# Designing a minibinder against a bacterial DUF4326 protein

The target is a bacterial DUF4326 domain-containing protein.

Target sequence: MCKVLNARQVGKHASATRVYIGRPSKWGNPFVIGRDGSRAEVVAKYRAWIVTQPALMNALEELRGRDLVCWCAPLACHGDVLIDLANRR

Starting binder, the first reference: SMSVSEMVDEMLGALRRVARKNPKARRAFRRAKRRSERIRRAASKTSSAEKKDEYMDRIQTIGERFYDKYGDLDS

In silico complex, binder last:
């Protein structure tokens, strides 16, 4: 199963099996914990926001079947949203 | 669950590896380390889960900005 990995462990470089989703990539989370709410609220805001972004929604197939790399793992983060959306039928 | 201290250690370990390979990143690494240590100290003074999450988000941002500038020397 695809999962969110920490860049510390695997590096930032894209590969056939990994995609970097942290800032400043297009997948980066625009919401900030504190300013925009709790960790859970920020993740929910990301989920609501990304479905309104046609360019990102159309690009989700780029993530299908790949592990996603950011600095947030193993904490709940926007990568959880991306894994869910990219790997749906 | 991951603590602020663990996150700082993981992030600085990664940045140190980059700074060893790129002398131009050495001053930036020292700056990132000072900022991260201040955050670690602030986190040790609170029991608020919300505040700790804010600190972890700041640590994440430090790592992201450093890697944006210095982390992929082959790109």

All structures and binding outcomes here are computed predictions, not laboratory measurements.

## 1. E10I, D57E

The mutant with E10I and D57E comes out ahead in the prediction and becomes the reference. On helix 3, D57 hydrogen-bonds to the backbone of target I33. The longer E57 trades that bond for a salt bridge to target R23 and lies against target V32 and I33, while binder T61 loses its hydrogen bond to that arginine. On helix 1, E10 rests against target R8, whereas I10 just grazes target N6. The new bridge may explain the gain, but neither change is tested alone.

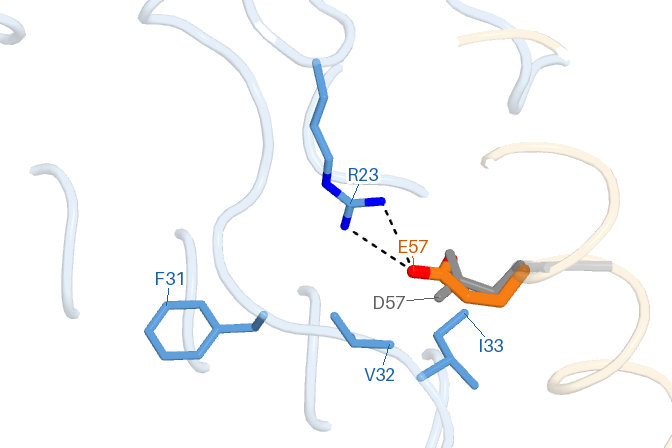
D57E beside target R23, V32 and I33, with the old side chain gray, the new one orange and target residues blue. Here and below, any dashes link polar atoms that lie close in one sampled model; some don't hold up in repeat predictions, and the text doesn't count them.

## 2. Q60T, E64Y, Y67K

Q60T, E64Y and Y67K together come out far behind, and the model cannot place the binder reliably. In the reference, all three helix 3 residues touch target W71, and E64 forms a salt bridge with target R23. Losing that charge while rebuilding the tryptophan's surroundings is a likely cost.

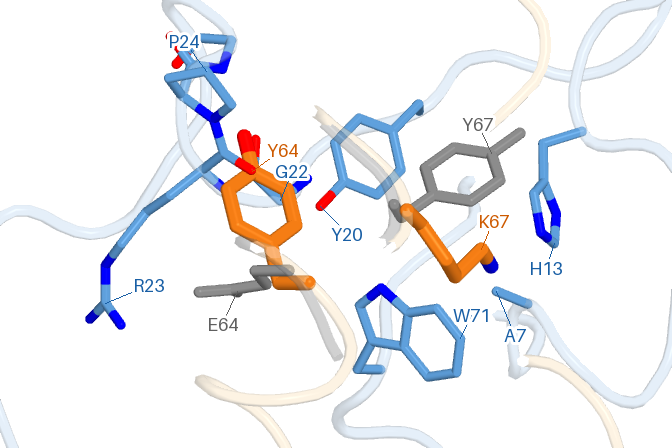
E64Y and Y67K overlaid on the reference pose, near target H13, R23 and W71.

## 3. A14T, Y67V, L73A

With A14T, Y67V and L73A, the design falls behind in the prediction, and its placement is uncertain. Binder A14 and Y67 normally meet target W71, Y67 also touches target H13, and binder L73 only skims the target. Branched threonine may crowd the tryptophan, while valine lacks tyrosine's reach.

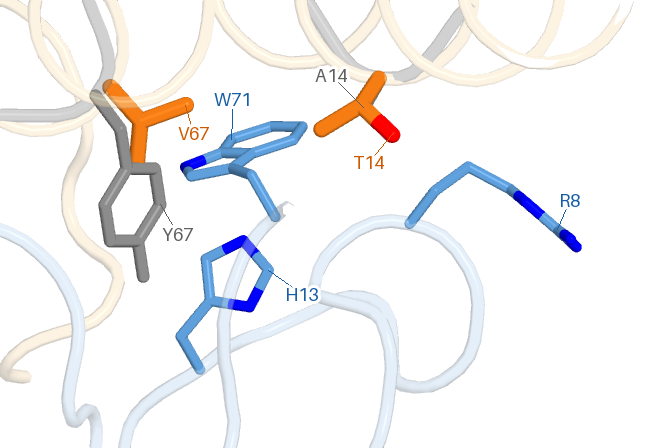
Y67V and A14T overlaid on the reference pose, with target R8, H13 and W71.

## 4. R17E, D53S, M56I

The prediction puts R17E, D53S and M56I far behind, with no dependable arrangement of the complex. In the reference, R17 brushes target R8, D53 forms a salt bridge with target R39, and M56 lies against target L75. An acid near target R8 looks attractive, but any benefit may be outweighed by losing the bridge, which neutral serine cannot make.

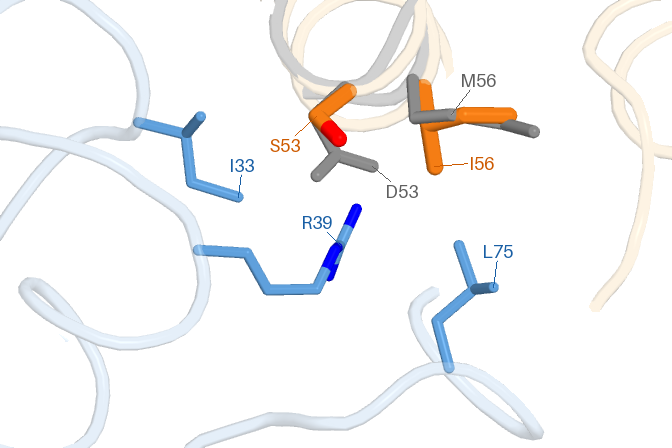
D53S and M56I overlaid on the reference pose, with target I33, R39 and L75.

## 5. M7K, I59S, Q60D

M7K, I59S and Q60D come out far ahead, and all three enter the reference. Where M7 on helix 1 only grazes the target, K7 hydrogen-bonds to the backbone of target W71, which methionine has no donor group to do. D60 keeps glutamine's contact with target W71 but not C72, and position 59 makes no lasting contact either way. Binder E57 also gains a hydrogen bond to the backbone of target I33, while binder M56 eases off target L75. The new bonds plausibly help, though no single change can take the credit.

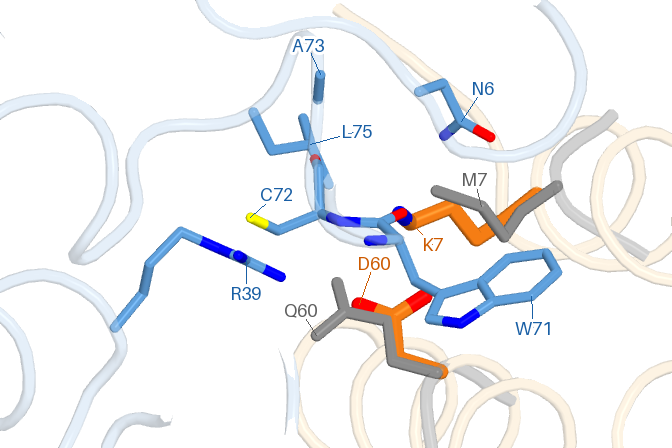
M7K and Q60D with target W71, C72, A73 and L75.

## 6. M2P, K7V, E64M

Combining M2P, K7V and E64M leaves the mutant far behind, without a trustworthy placement. In the reference, loop residue M2 touches target P74, K7 bonds to the backbone of target W71, and E64 engages both the backbone and the charge of target R23. Valine and methionine cannot supply these polar links, which probably hurts.

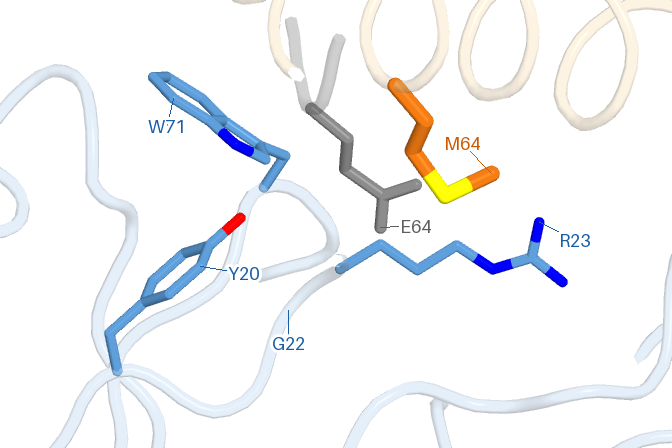
E64M with target Y20, G22, R23 and W71.

## 7. D53Y, D60E

The pair D53Y and D60E lands far behind in the prediction, and the binding geometry is unresolved. Tyrosine removes the charge that D53 offers target R39. Glutamate preserves the charge of D60 but may be too long for its place beside target W71.

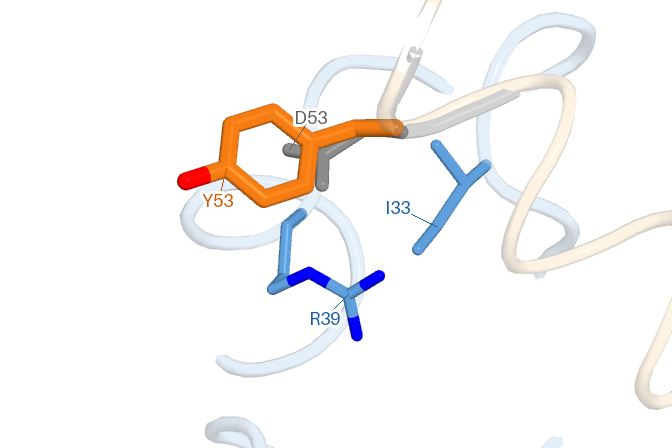
D53Y overlaid on the reference pose, with target I33 and R39.

## 8. N22S

N22S alone comes out ahead and is carried forward. This binder loop position has no persistent target contact before or after. Elsewhere, binder R17 gains a hydrogen bond to the backbone of target A7. The loop may influence how helix 1 sits, but its own contacts do not explain the gain.

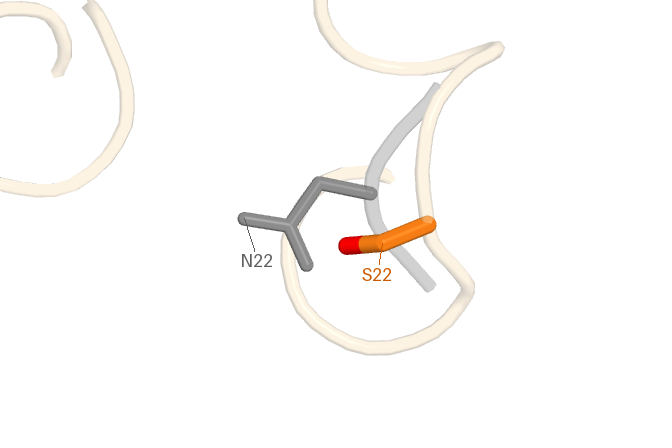
N22S, with no target residue close enough to draw.

## 9. K7M, D60I, Y67W

The mutant carrying K7M, D60I and Y67W comes out far behind. K7 bonds to the backbone of target W71 and lies along target C72 and L75, whereas M7 makes only glancing contact. I60 adds contact with target C72, and W67 reaches target G11 and K12, with a backbone hydrogen bond to the latter. Both still touch target W71. The added contacts apparently fail to compensate for losing the lysine, the aspartate or both.

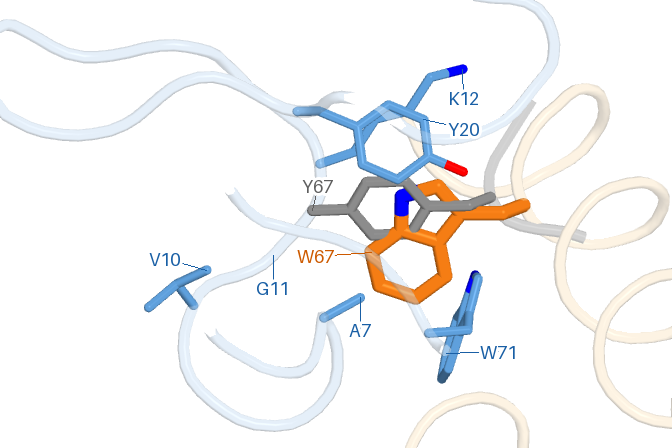
Y67W with target G11, K12 and W71.

## 10. M2W, E54Q, D74M

M2W, E54Q and D74M put the design far behind. W2 still meets target P74, and Q54 still meets target I33 and G34. In the binder's tail, M74 gives up the aspartate's faint contact with target A7 and V10. Binder D72 now touches target H13, while binder R17 loses its bond to target A7. These modest shifts do not clearly explain so large a drop, though removing acids may matter against an arginine-bearing surface.

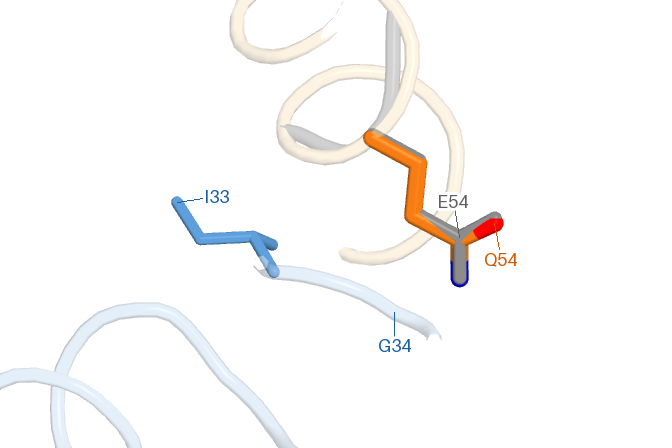
E54Q with target I33 and G34.

## 11. D9S, E64R

With D9S and E64R, the mutant trails far behind and cannot be positioned with confidence. Binder D9 has no regular partner on the target, so suspicion falls on E64R, which replaces the acid paired with target R23 by a charge expected to repel it.

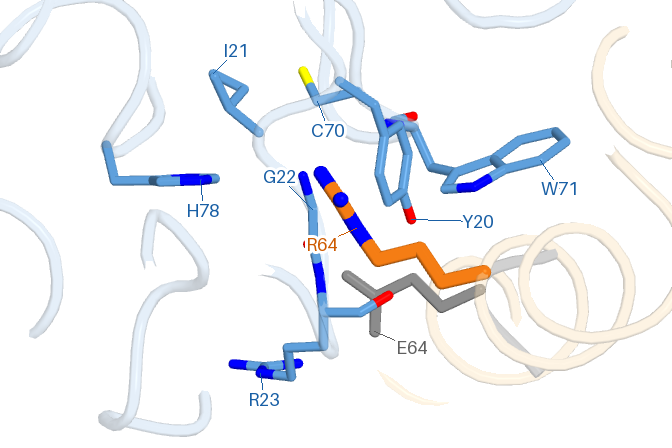
E64R overlaid on the reference pose, near target Y20, R23 and W71.

## 12. E57D, Y67L

E57D with Y67L comes out far behind in the prediction, leaving the docking uncertain. Binder E57 bridges to target R23, which the shorter aspartate does not do in the starting design. Leucine also removes the aromatic ring that Y67 sets against target W71. Either seemingly mild change could be responsible.

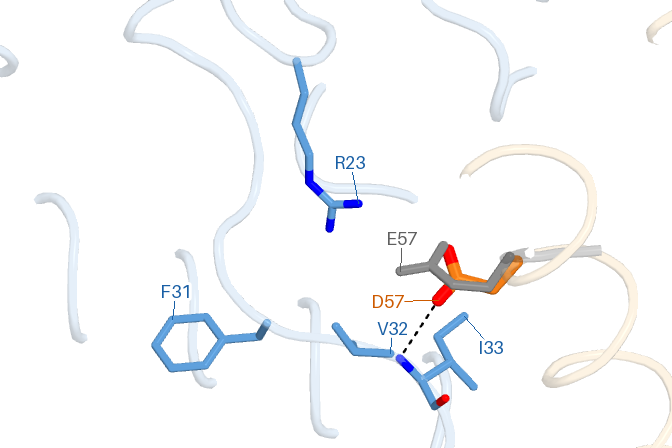
E57D with target R23, V32 and I33.

## 13. K7R, A14L, E64K

The changes K7R, A14L and E64K send the mutant far behind, with no reliable fit. Arginine keeps the charge of K7 but may not reproduce its bond to the backbone of target W71. Leucine adds bulk where binder A14 meets target R8 and W71, and K64 reverses the charge facing target R23.

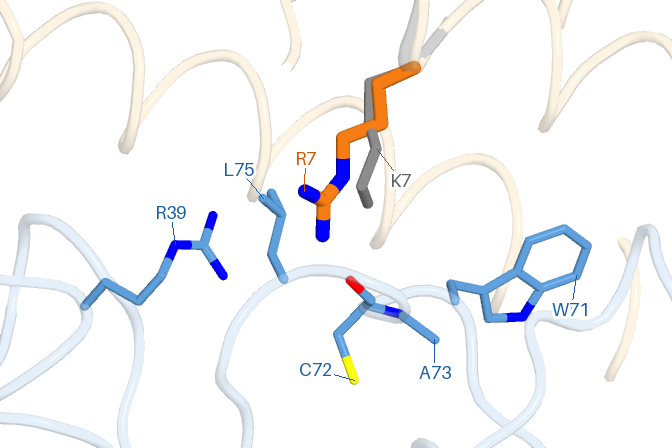
K7R overlaid on the reference pose, with target W71, C72 and L75.

## 14. R17E, E54D, G63E

R17E, E54D and G63E fall far behind, and the model settles on no convincing complex. Despite the like charge of target R8 nearby, R17 hydrogen-bonds to the backbone of target A7 and R8, and glutamate cannot donate such bonds. D54 shortens a side chain that meets target I33 and G34, while E63 may crowd target W71, which glycine just brushes.

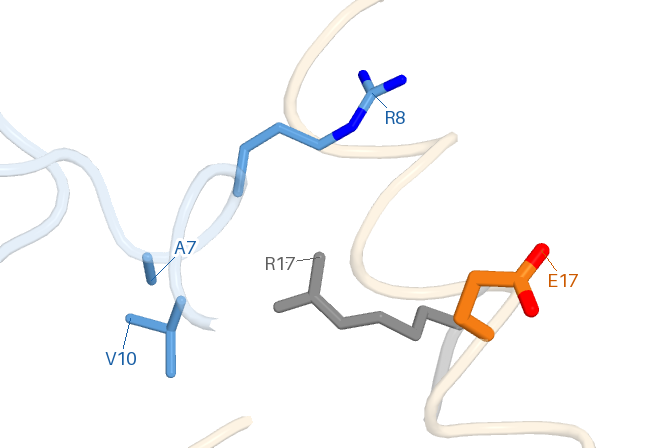
R17E overlaid on the reference pose, with target A7, R8 and V10.

## 15. M56A, D60A

The double change M56A and D60A comes out far behind, its placement in doubt. M56 only skims target R39 and L75, while D60 sits against target W71. Alanines may leave this patch underfilled, and the lost negative charge could also matter.

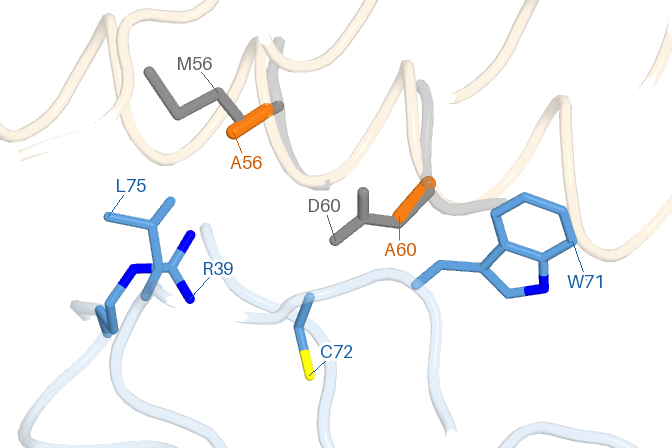
D60A and M56A with target R39, W71, C72 and L75.

## 16. K7L, D53E

For K7L and D53E, the predicted result is far behind the reference, with no secure docking. Leucine cannot make lysine's hydrogen bond to target W71. Glutamate retains the charge that D53 presents to target R39, but whether its extra length is tolerated cannot be separated from the loss of lysine.

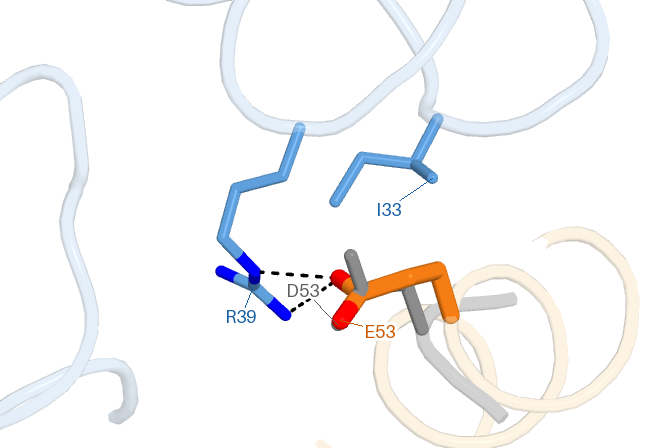
D53E with target I33 and R39.

## 17. A14G, Y67H, S75D

A14G, Y67H and S75D come out far behind. Binder A14 touches target R8 and W71, and binder Y67 touches the same tryptophan, but neither replacement keeps a stable contact. Binder position 75 has none either way. Binder K7 also loses target L75, and binder R17 its bond to target A7, suggesting that weaker packing around the tryptophan loosens the wider interface.

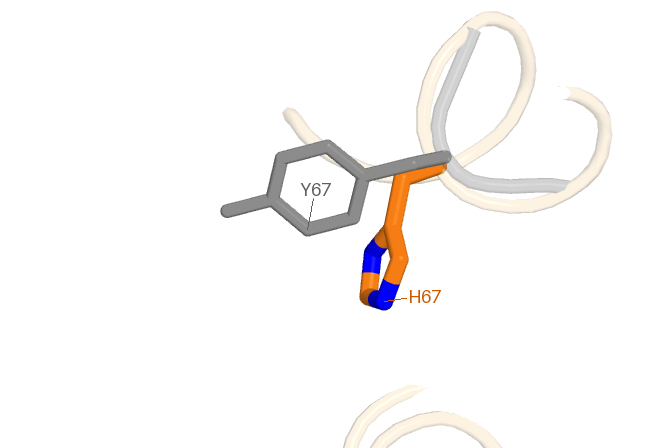
Y67H with the old binder overlaid on the new pose and no target residue close enough to draw.

## 18. R17V, G63L

The prediction places R17V and G63L far behind, without a credible binding arrangement. Valine cannot replace the hydrogen bonds from R17 to the backbone of target A7 and R8. Leucine may intrude on space that binder G63 leaves for target W71.

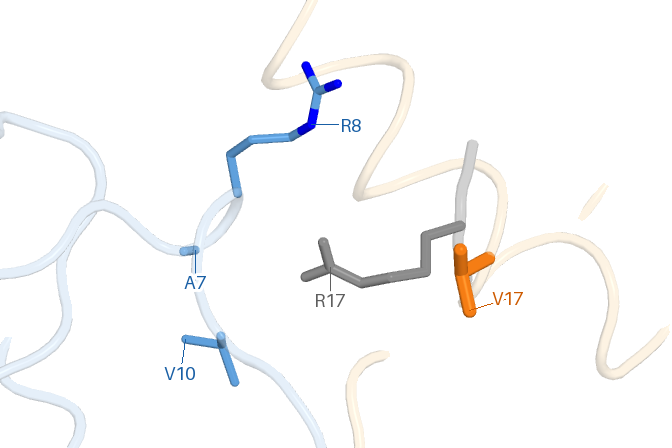
R17V overlaid on the reference pose, with target A7, R8 and V10.

## What the predictions favor

The best design carries M7K, E10I, N22S, D57E, I59S and Q60D, and comes out far ahead of the start, with a confidently predicted interface.

Its sequence: SMSVSEKVDIMLGALRRVARKSPKARRAFRRAKRRSERIRRAASKTSSAEKKDEYMERSDTIGERFYDKYGDLDS

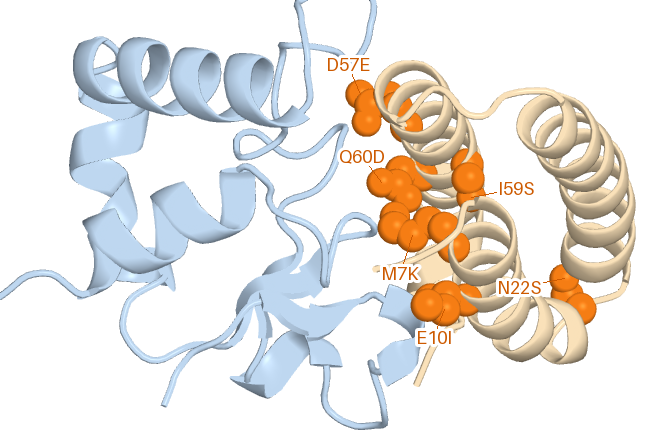
The whole final complex, with the target pale blue, the binder pale orange and side chains that differ from the start as orange spheres.

Most changes are tested in groups, so preferences at single positions are inferences. Only N22S is isolated, and it shows that a loop away from the interface can matter.

The predictions favor enclosing target W71 between binder helices 1 and 3, using hydrophobic M11 and L15, small A14, short acidic D60 and aromatic Y67, with G63 leaving room. They favor acids facing the target's loop arginines: glutamates at binder positions 57 and 64 for R23, and aspartate at 53 for R39. Long hydrogen-bond donors suit the exposed target backbone, with binder K7 reaching target W71 and binder R17 reaching target A7 and R8. Around this core, binder M2, I10, E54 and D68 meet target P74, R8, I33 and P24, respectively.

The predictions argue against neutral or positive residues at binder position 64, neutral ones at 53, loss of the donors at 7 and 17, added bulk at 14 or 63, and replacement of D60 or Y67. Even swaps that keep the charge deserve caution, because reach appears to matter too.